# Mutating a nanobody against bacteriohemerythrin

Target, bacteriohemerythrin from bacteria: MPVKFLWDLRYSVGDEVIDSQHRRLFDLGNEMQNIQLPEVARTIMNLYRHTREHFDTEEQHMKVIGYHELDQHRELHNGLISGLNSLIEKPVDSVAGLERLKKFVYDWIIDHILNHDKKYFEFSQEKIKRNVTISKEISQ

Starting nanobody, numbered sequentially along the chain like the target: DVQLQASGGGSVQAGGSLRLSCVASQNILDLLEVGWYRQVPGSQRERVALIDLANTKYAGSVEGRFTISRDNAKNSIYLQMNNLKPEDSAVYYCRALNSNIYWGQGTQVTVSS

Structure prediction before any mutation:
Amino acid sequence: MPVKFLWDLRYSVGDEVIDSQHRRLFDLGNEMQNIQLPEVARTIMNLYRHTREHFDTEEQHMKVIGYHELDQHRELHNGLISGLNSLIEKPVDSVAGLERLKKFVYDWIIDHILNHDKKYFEFSQEKIKRNVTISKEISQ
Amino acid sequence: DVQLQASGGGSVQAGGSLRLSCVASQNILDLLEVGWYRQVPGSQRERVALIDLANTKYAGSVEGRFTISRDNAKNSIYLQMNNLKPEDSAVYYCRALNSNIYWGQGTQVTVSS
Repeated sequence: MPVKFLWDLRYSVGDEVIDSQHRRLFDLGNEMQNIQLPEVARTIMNLYRHTREHFDTEEQHMKVIGYHELDQHRELHNGLISGLNSLIEKPVDSVAGLERLKKFVYDWIIDHILNHDKKYFEFSQEKIKRNVTISKEISQ
Repeated sequence: DVQLQASGGGSVQAGGSLRLSCVASQNILDLLEVGWYRQVPGSQRERVALIDLANTKYAGSVEGRFTISRDNAKNSIYLQMNNLKPEDSAVYYCRALNSNIYWGQGTQVTVSS
């Protein structure tokens, strides 16, 4: 049974660019949930391309802000990218394998956003709030 | 959480063989990647071998000598190490990846000349 990505505010990290890219991931994830074997290669390629762009954007933002868990976060990103690239090289060729892949992609995206991206966002927002407070104290 | 139990390390003479085992607490088919890393004191852990969604991959220094495999029914991954060399001496760690990274406890491999 296909699962469905349903966007709501729980997934928002409060950054317009990142949230837009996460919503695009949901759209690609939903597209993937409805495919059959002949469509796998193209769908995986589209997912790989968007995911790589999104991860690069996110990691650059983390670098600029000085996120202390950037290296660990990048390692998680590299794992998914490497796995998708392997599937481009040796595509899934069974219905059972495709159904496992659909479930894996769903679980990965949901867990990554809720447990890793939101943690980064909380760090980013706390740093922004600290900088604003310091500026107000200095100007007084 | 995925918990990993590694075993099978030991001491052997150069040219010998060892087989490492790692048992996972979660169905390994639900993991993006399972594999083996190794570490010599004072160095970073280096990748030795892995199985991802579609492929097996090896470090160049072990290709042709080491074989990674899995037994899905036992939730286990294995590293068969043949023609061992002194430079293969290290602590070996199994690693699993889904949306998180999990490490097993290390098992020491010592290869004497």

All structures and outcomes below were computed with a structural model, so they are plausible predictions that no measurement has confirmed.

## 1. N98->T

The CDR3 mutation N98->T was predicted to strengthen binding over the starting nanobody. N98 had hydrogen-bonded to the target's W108 through the backbone, and T98 kept that bond, so the contacts did not explain the gain. Threonine branches close to the backbone and may have steadied the loop in a useful shape. This mutant became the reference.

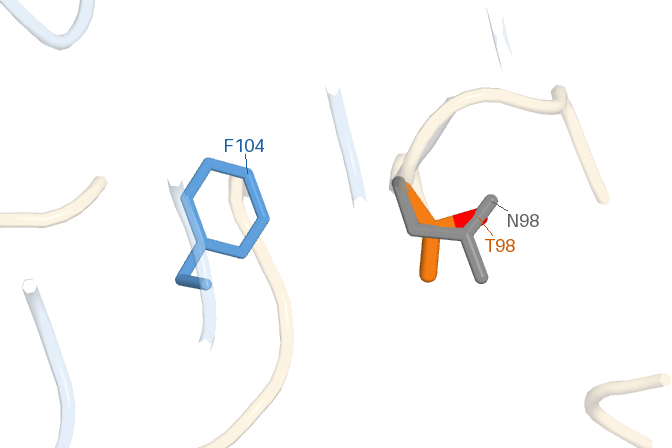
N98->T beside the target's F104, with the old side chain in gray, the new one in orange and target residues in blue. Each close-up shows one of several predicted models, with close polar atoms joined by dashes; a bond that most other predictions lack is treated as absent in the text.

## 2. L97->D

With L97->D, also in CDR3, predicted affinity fell sharply. L97 had rested against the target's G79, and with aspartate the model could no longer place the nanobody reliably. A glycine in a helix leaves a shallow hollow that a nonpolar side chain can cover. Putting a carboxylate there probably meant stripping water from a charge with no partner to compensate.

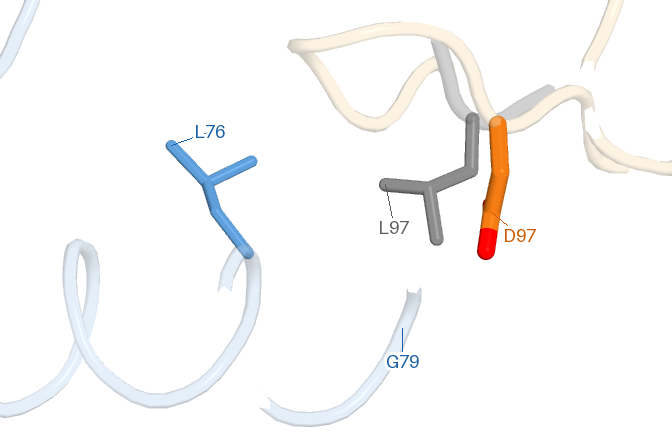
L97->D with the target's L76 and G79.

## 3. A54->M

The CDR2 mutant A54->M came out behind in the prediction. Alanine had sat against the target's S86 and L87; methionine kept those contacts and reached on to K90 and V92. Across the interface, the binder's N100 lost its hydrogen bond to the target's D111. Touching more of the target was not enough, perhaps because the longer side chain nudged the nanobody out of its best seating.

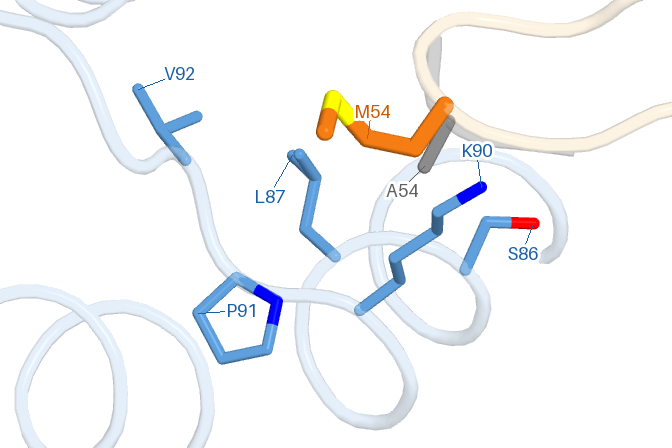
A54->M among the target's S86, L87, K90, P91 and V92.

## 4. L53->S

L53->S, next door in CDR2, was predicted to weaken binding. Leucine had covered the target's G83 and L87, whereas serine only grazed S86, L87 and K90. The neighbours shifted too: the binder's A54 traded the target's L87 for K90, and N55 let go of S86. A salt bridge gained between the binder's D30 and the target's R100 did not make up the difference. Serine was probably too small and polar for this nonpolar patch.

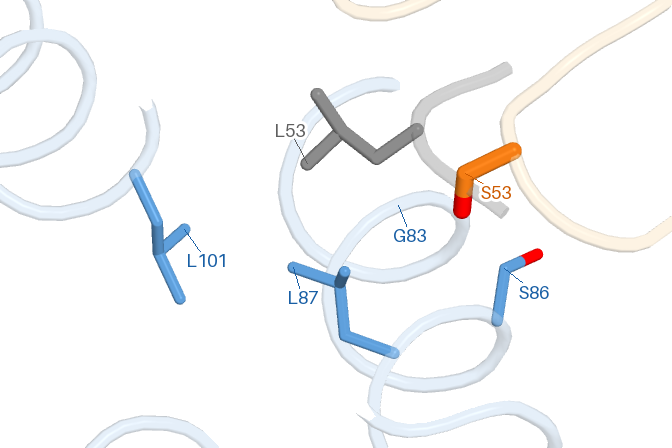
L53->S with the target's G83, S86, L87 and L101.

## 5. K57->L

Predicted affinity fell steeply when CDR2 carried K57->L. The lysine had hydrogen-bonded to the target's S82 and S86, while leucine made no lasting contact. The binder's N55 also lost its hydrogen bond to the target's E89. Serine hydroxyls can accept hydrogen bonds from lysine's long, amine-tipped side chain, and leucine likely lacked both the reach and the chemistry to replace it.

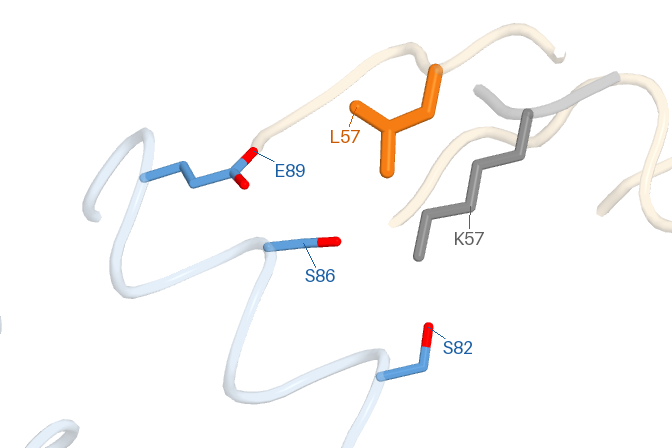
K57->L with the target's S82, S86 and E89.

## 6. D30->H

D30->H, in CDR1, came out far behind in the prediction. In the reference, D30 only brushed the target's R100 and F104, and histidine did the same. The losses appeared in CDR2, where N55 lost contact with the target's S86 and its hydrogen bond to E89, and K57 lost its bond to S82. The local contacts did not account for so large an effect. One possibility was that the negative charge near the target's R100 had helped orient the nanobody, since the two had formed a salt bridge in the starting design.

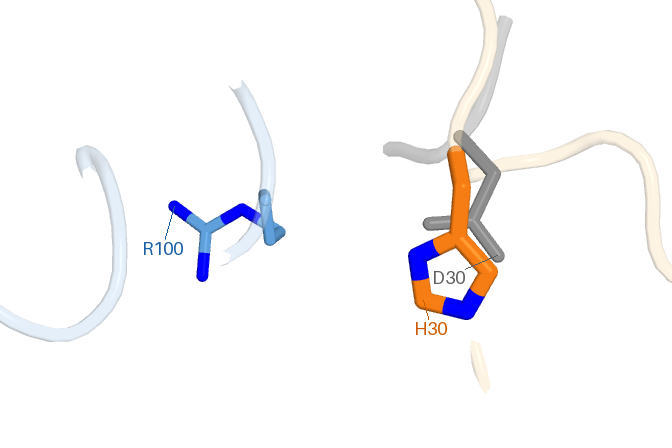
D30->H near the target's R100.

## 7. K57->N/L97->H

The double mutant K57->N/L97->H was predicted to weaken binding greatly. It replaced both the CDR2 lysine that bonded to the target's S82 and S86 and the CDR3 leucine over G79, and no trustworthy complex emerged. Asparagine may have been too short to reach the serines, and histidine too polar or rigid for the hollow. Either mutation, or both, could have been responsible.

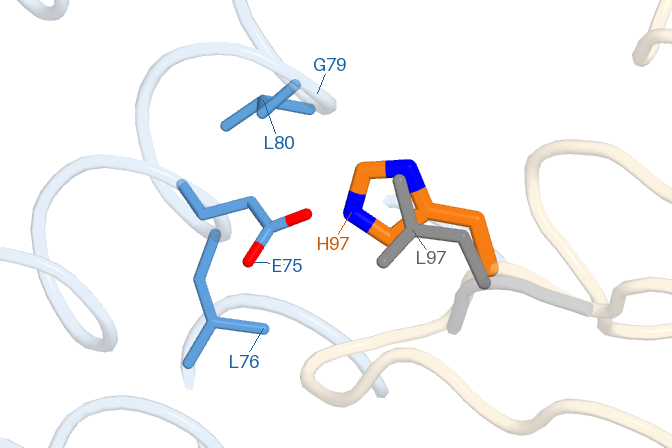
The L97->H mutation with the target's E75, L76, G79 and L80.

## 8. L32->Y/N100->L

For L32->Y/N100->L, predicted affinity fell a long way. In CDR1, L32 had nestled against the target's G79, L80 and F104; in CDR3, N100 had hydrogen-bonded to D111 and H116. The mutant's placement was too uncertain to read new contacts from. Tyrosine might have crowded a nonpolar site, and leucine's side chain could not make an amide's hydrogen bonds, but the two effects could not be separated.

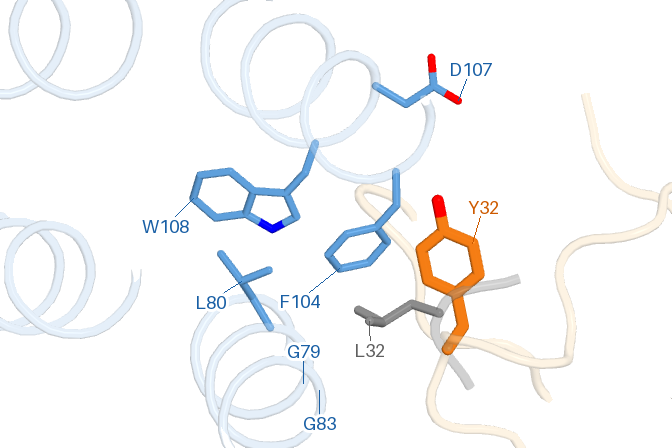
The L32->Y mutation with the target's G79, L80, G83, F104, D107 and W108.

## 9. A54->F

A54->F was predicted to weaken binding severely. Where the CDR2 alanine had fitted against the target's S86 and L87, phenylalanine left the model without a dependable docking arrangement. Together with the methionine mutant, this suggested limited room at position 54: a flexible chain could be accommodated at a cost, while a rigid ring apparently could not.

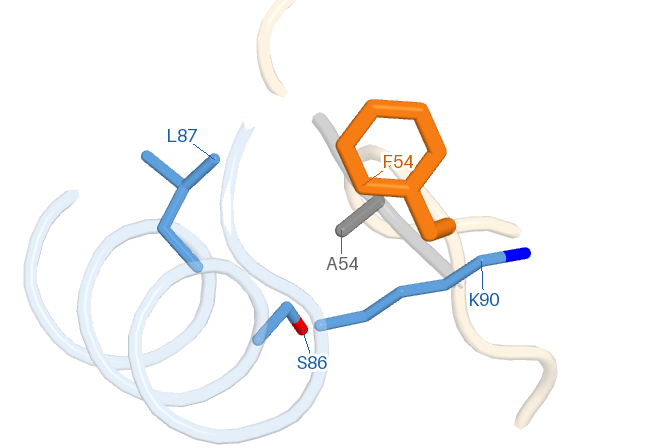
A54->F with the target's S86, L87 and K90.

## 10. I101->V

The CDR3 mutation I101->V left predicted affinity essentially unchanged. Isoleucine had leaned on the target's E75 and L76, and valine, one carbon smaller, kept only E75. The contact with L76 therefore seemed to contribute little. The reference retained isoleucine.

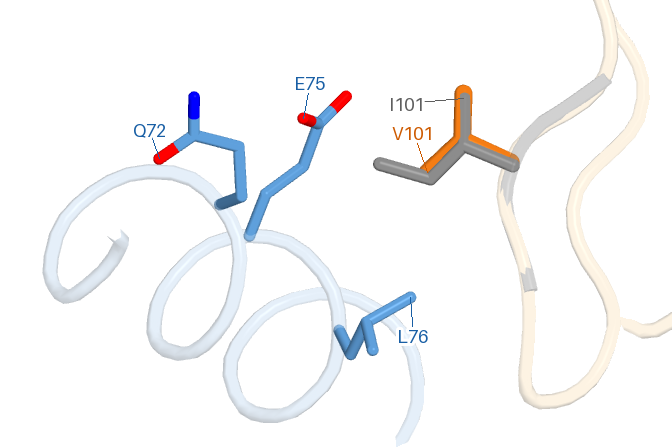
I101->V with the target's Q72, E75 and L76.

## 11. L97->F/I101->L

Pairing two CDR3 mutations, L97->F/I101->L, put the mutant far behind in the prediction. F97 extended leucine's contact with the target's G79 to L76, L80, F104 and W108, while the new leucine at 101 kept E75 but lost L76. The binder's L32, L53 and A54 came away from the target's G79, G83 and S86, respectively, although L53 gained the target's L101 and N55 gained K90.

The ring may have wedged in and lifted other residues off the helix. The tolerance of valine at 101 made phenylalanine the likelier cause, but neither mutation was tested alone.

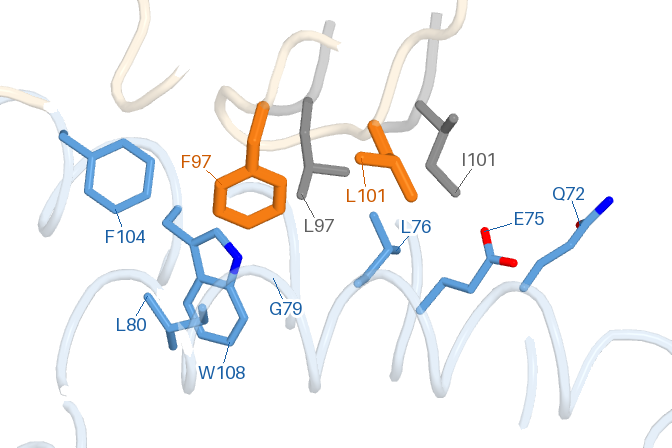
L97->F/I101->L with the target's Q72, E75, L76, G79, L80, F104 and W108.

## 12. N55->V

Predicted affinity rose with N55->V in CDR2. Asparagine had lain against the target's S86 and hydrogen-bonded to S86 and E89. Valine kept the close contact with S86 without those bonds, and the binder's N100 lost its bond to the target's D111, so the contacts offered no clear reason for the gain. Exposed hydrogen bonds compete with water and can be worth little, and a compact nonpolar group may simply have sat better here. This mutant, carrying T98 and V55, became the reference.

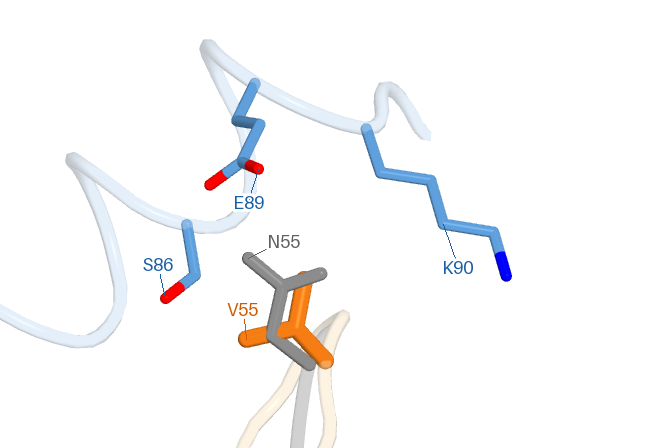
N55->V with the target's S86, E89 and K90.

## 13. A54->D

The CDR2 mutation A54->D was predicted to weaken binding substantially. Alanine's contacts with the target's S86 and L87 gave way to a salt bridge with R100, and the binder's D52 gained a hydrogen bond to the target's S82. These attractive-looking interactions probably cost the loop its close fit against the helix. Aspartate, like methionine and phenylalanine, was bulkier than alanine, and it also brought a charge to a spot beside a leucine.

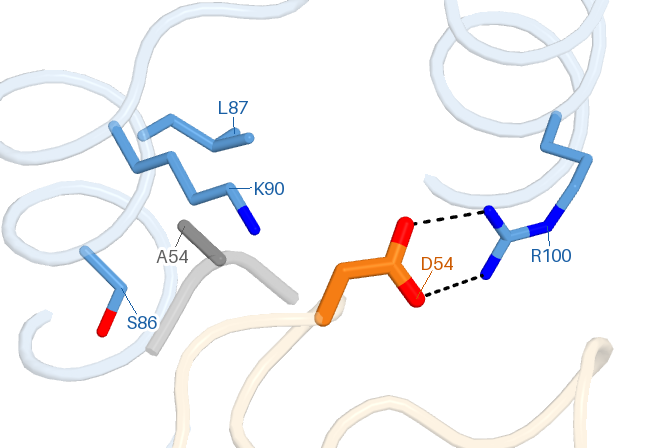
A54->D with the target's S86, L87, K90 and R100.

## 14. S99->G

With S99->G in CDR3, the mutant came out far behind in the prediction. Serine had pressed against the target's W108 and hydrogen-bonded to D111, with a backbone bond to H116. Glycine kept only that backbone bond. On either side, the binder's T98 lost its bond to the target's W108 and N100 lost its bond to H116. Removing the hydroxyl and adding flexibility probably loosened this whole stretch of loop.

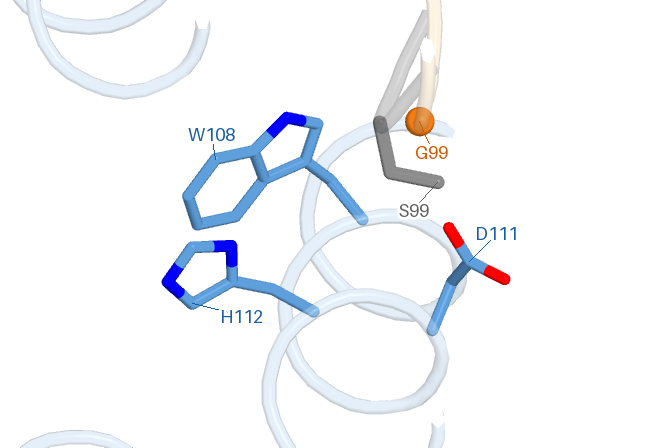
S99->G with the target's W108, D111 and H112.

## 15. E33->Q/D52->E

E33->Q/D52->E, spanning CDR1 and CDR2, was predicted to strengthen binding. E33 had made no persistent contact, and Q33 lightly touched the target's G79 and S82. D52 had hydrogen-bonded to the target's S86, while the longer E52 bonded to both S82 and S86 and lay along S82, G83 and S86.

Elsewhere, the binder's A54 moved from the target's S86 and L87 to K90, V55 gained E89, N100 recovered its bond to D111, and L32 lost G79. Glutamate's extra reach may have helped, as may removing a nearby negative charge at 33, but neither could be credited alone. Both mutations were carried into the new reference.

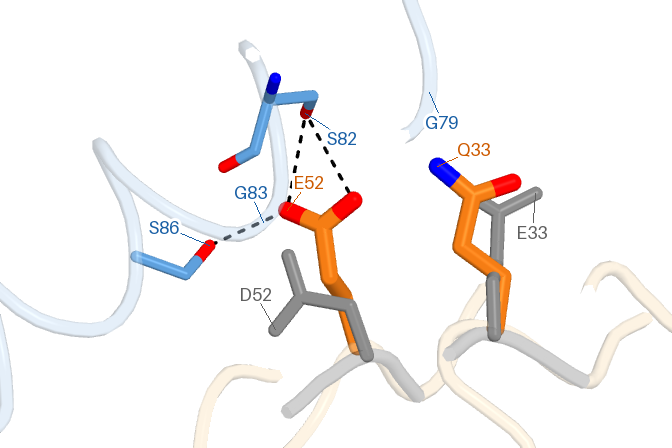
E33->Q/D52->E with the target's G79, S82, G83 and S86.

## The final design

The best design overall was E33->Q/D52->E/N55->V/N98->T. It came out far ahead of the starting nanobody in the prediction, with a confidently modelled interface.

Final sequence: DVQLQASGGGSVQAGGSLRLSCVASQNILDLLQVGWYRQVPGSQRERVALIELAVTKYAGSVEGRFTISRDNAKNSIYLQMNNLKPEDSAVYYCRALTSNIYWGQGTQVTVSS

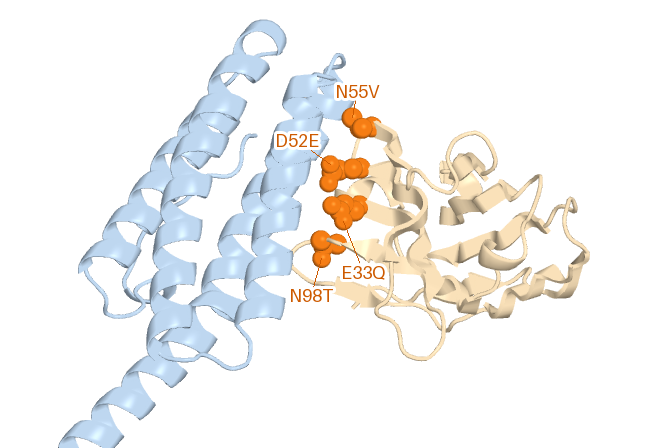
The whole final complex, with the target in pale blue, the binder in pale orange and the side chains that differ from the start as orange spheres.

## What the target wanted from a binder

The predictions favored a close fit along the target's helix from E75 to E89, with leucines at binder positions 97 and 53 covering the target's G79 and G83/L87. Position 54 did best as alanine, and 55 preferred valine to asparagine. The target's S82 and S86 suited long polar partners: lysine at 57, and glutamate at 52, tested only together with glutamine at 33.

In CDR3, the predictions favored threonine at 98 and serine at 99, which together with N100 held the target's W108, D111 and H116. Position 101 accepted isoleucine or valine. In CDR1, aspartate was preferred to histidine at 30. The binder's L29, L32 and R95 met the target's R100, F104 and E75, respectively, but were never changed alone.

The changes to avoid, by these predictions, were bulk or charge at 54, a small polar residue at 53, negative charge and probably rings at 97, and loss of the hydrogen-bonding side chains at 57 and 99. Extra contacts, even salt bridges, did not raise predicted affinity when the surrounding fit was disturbed.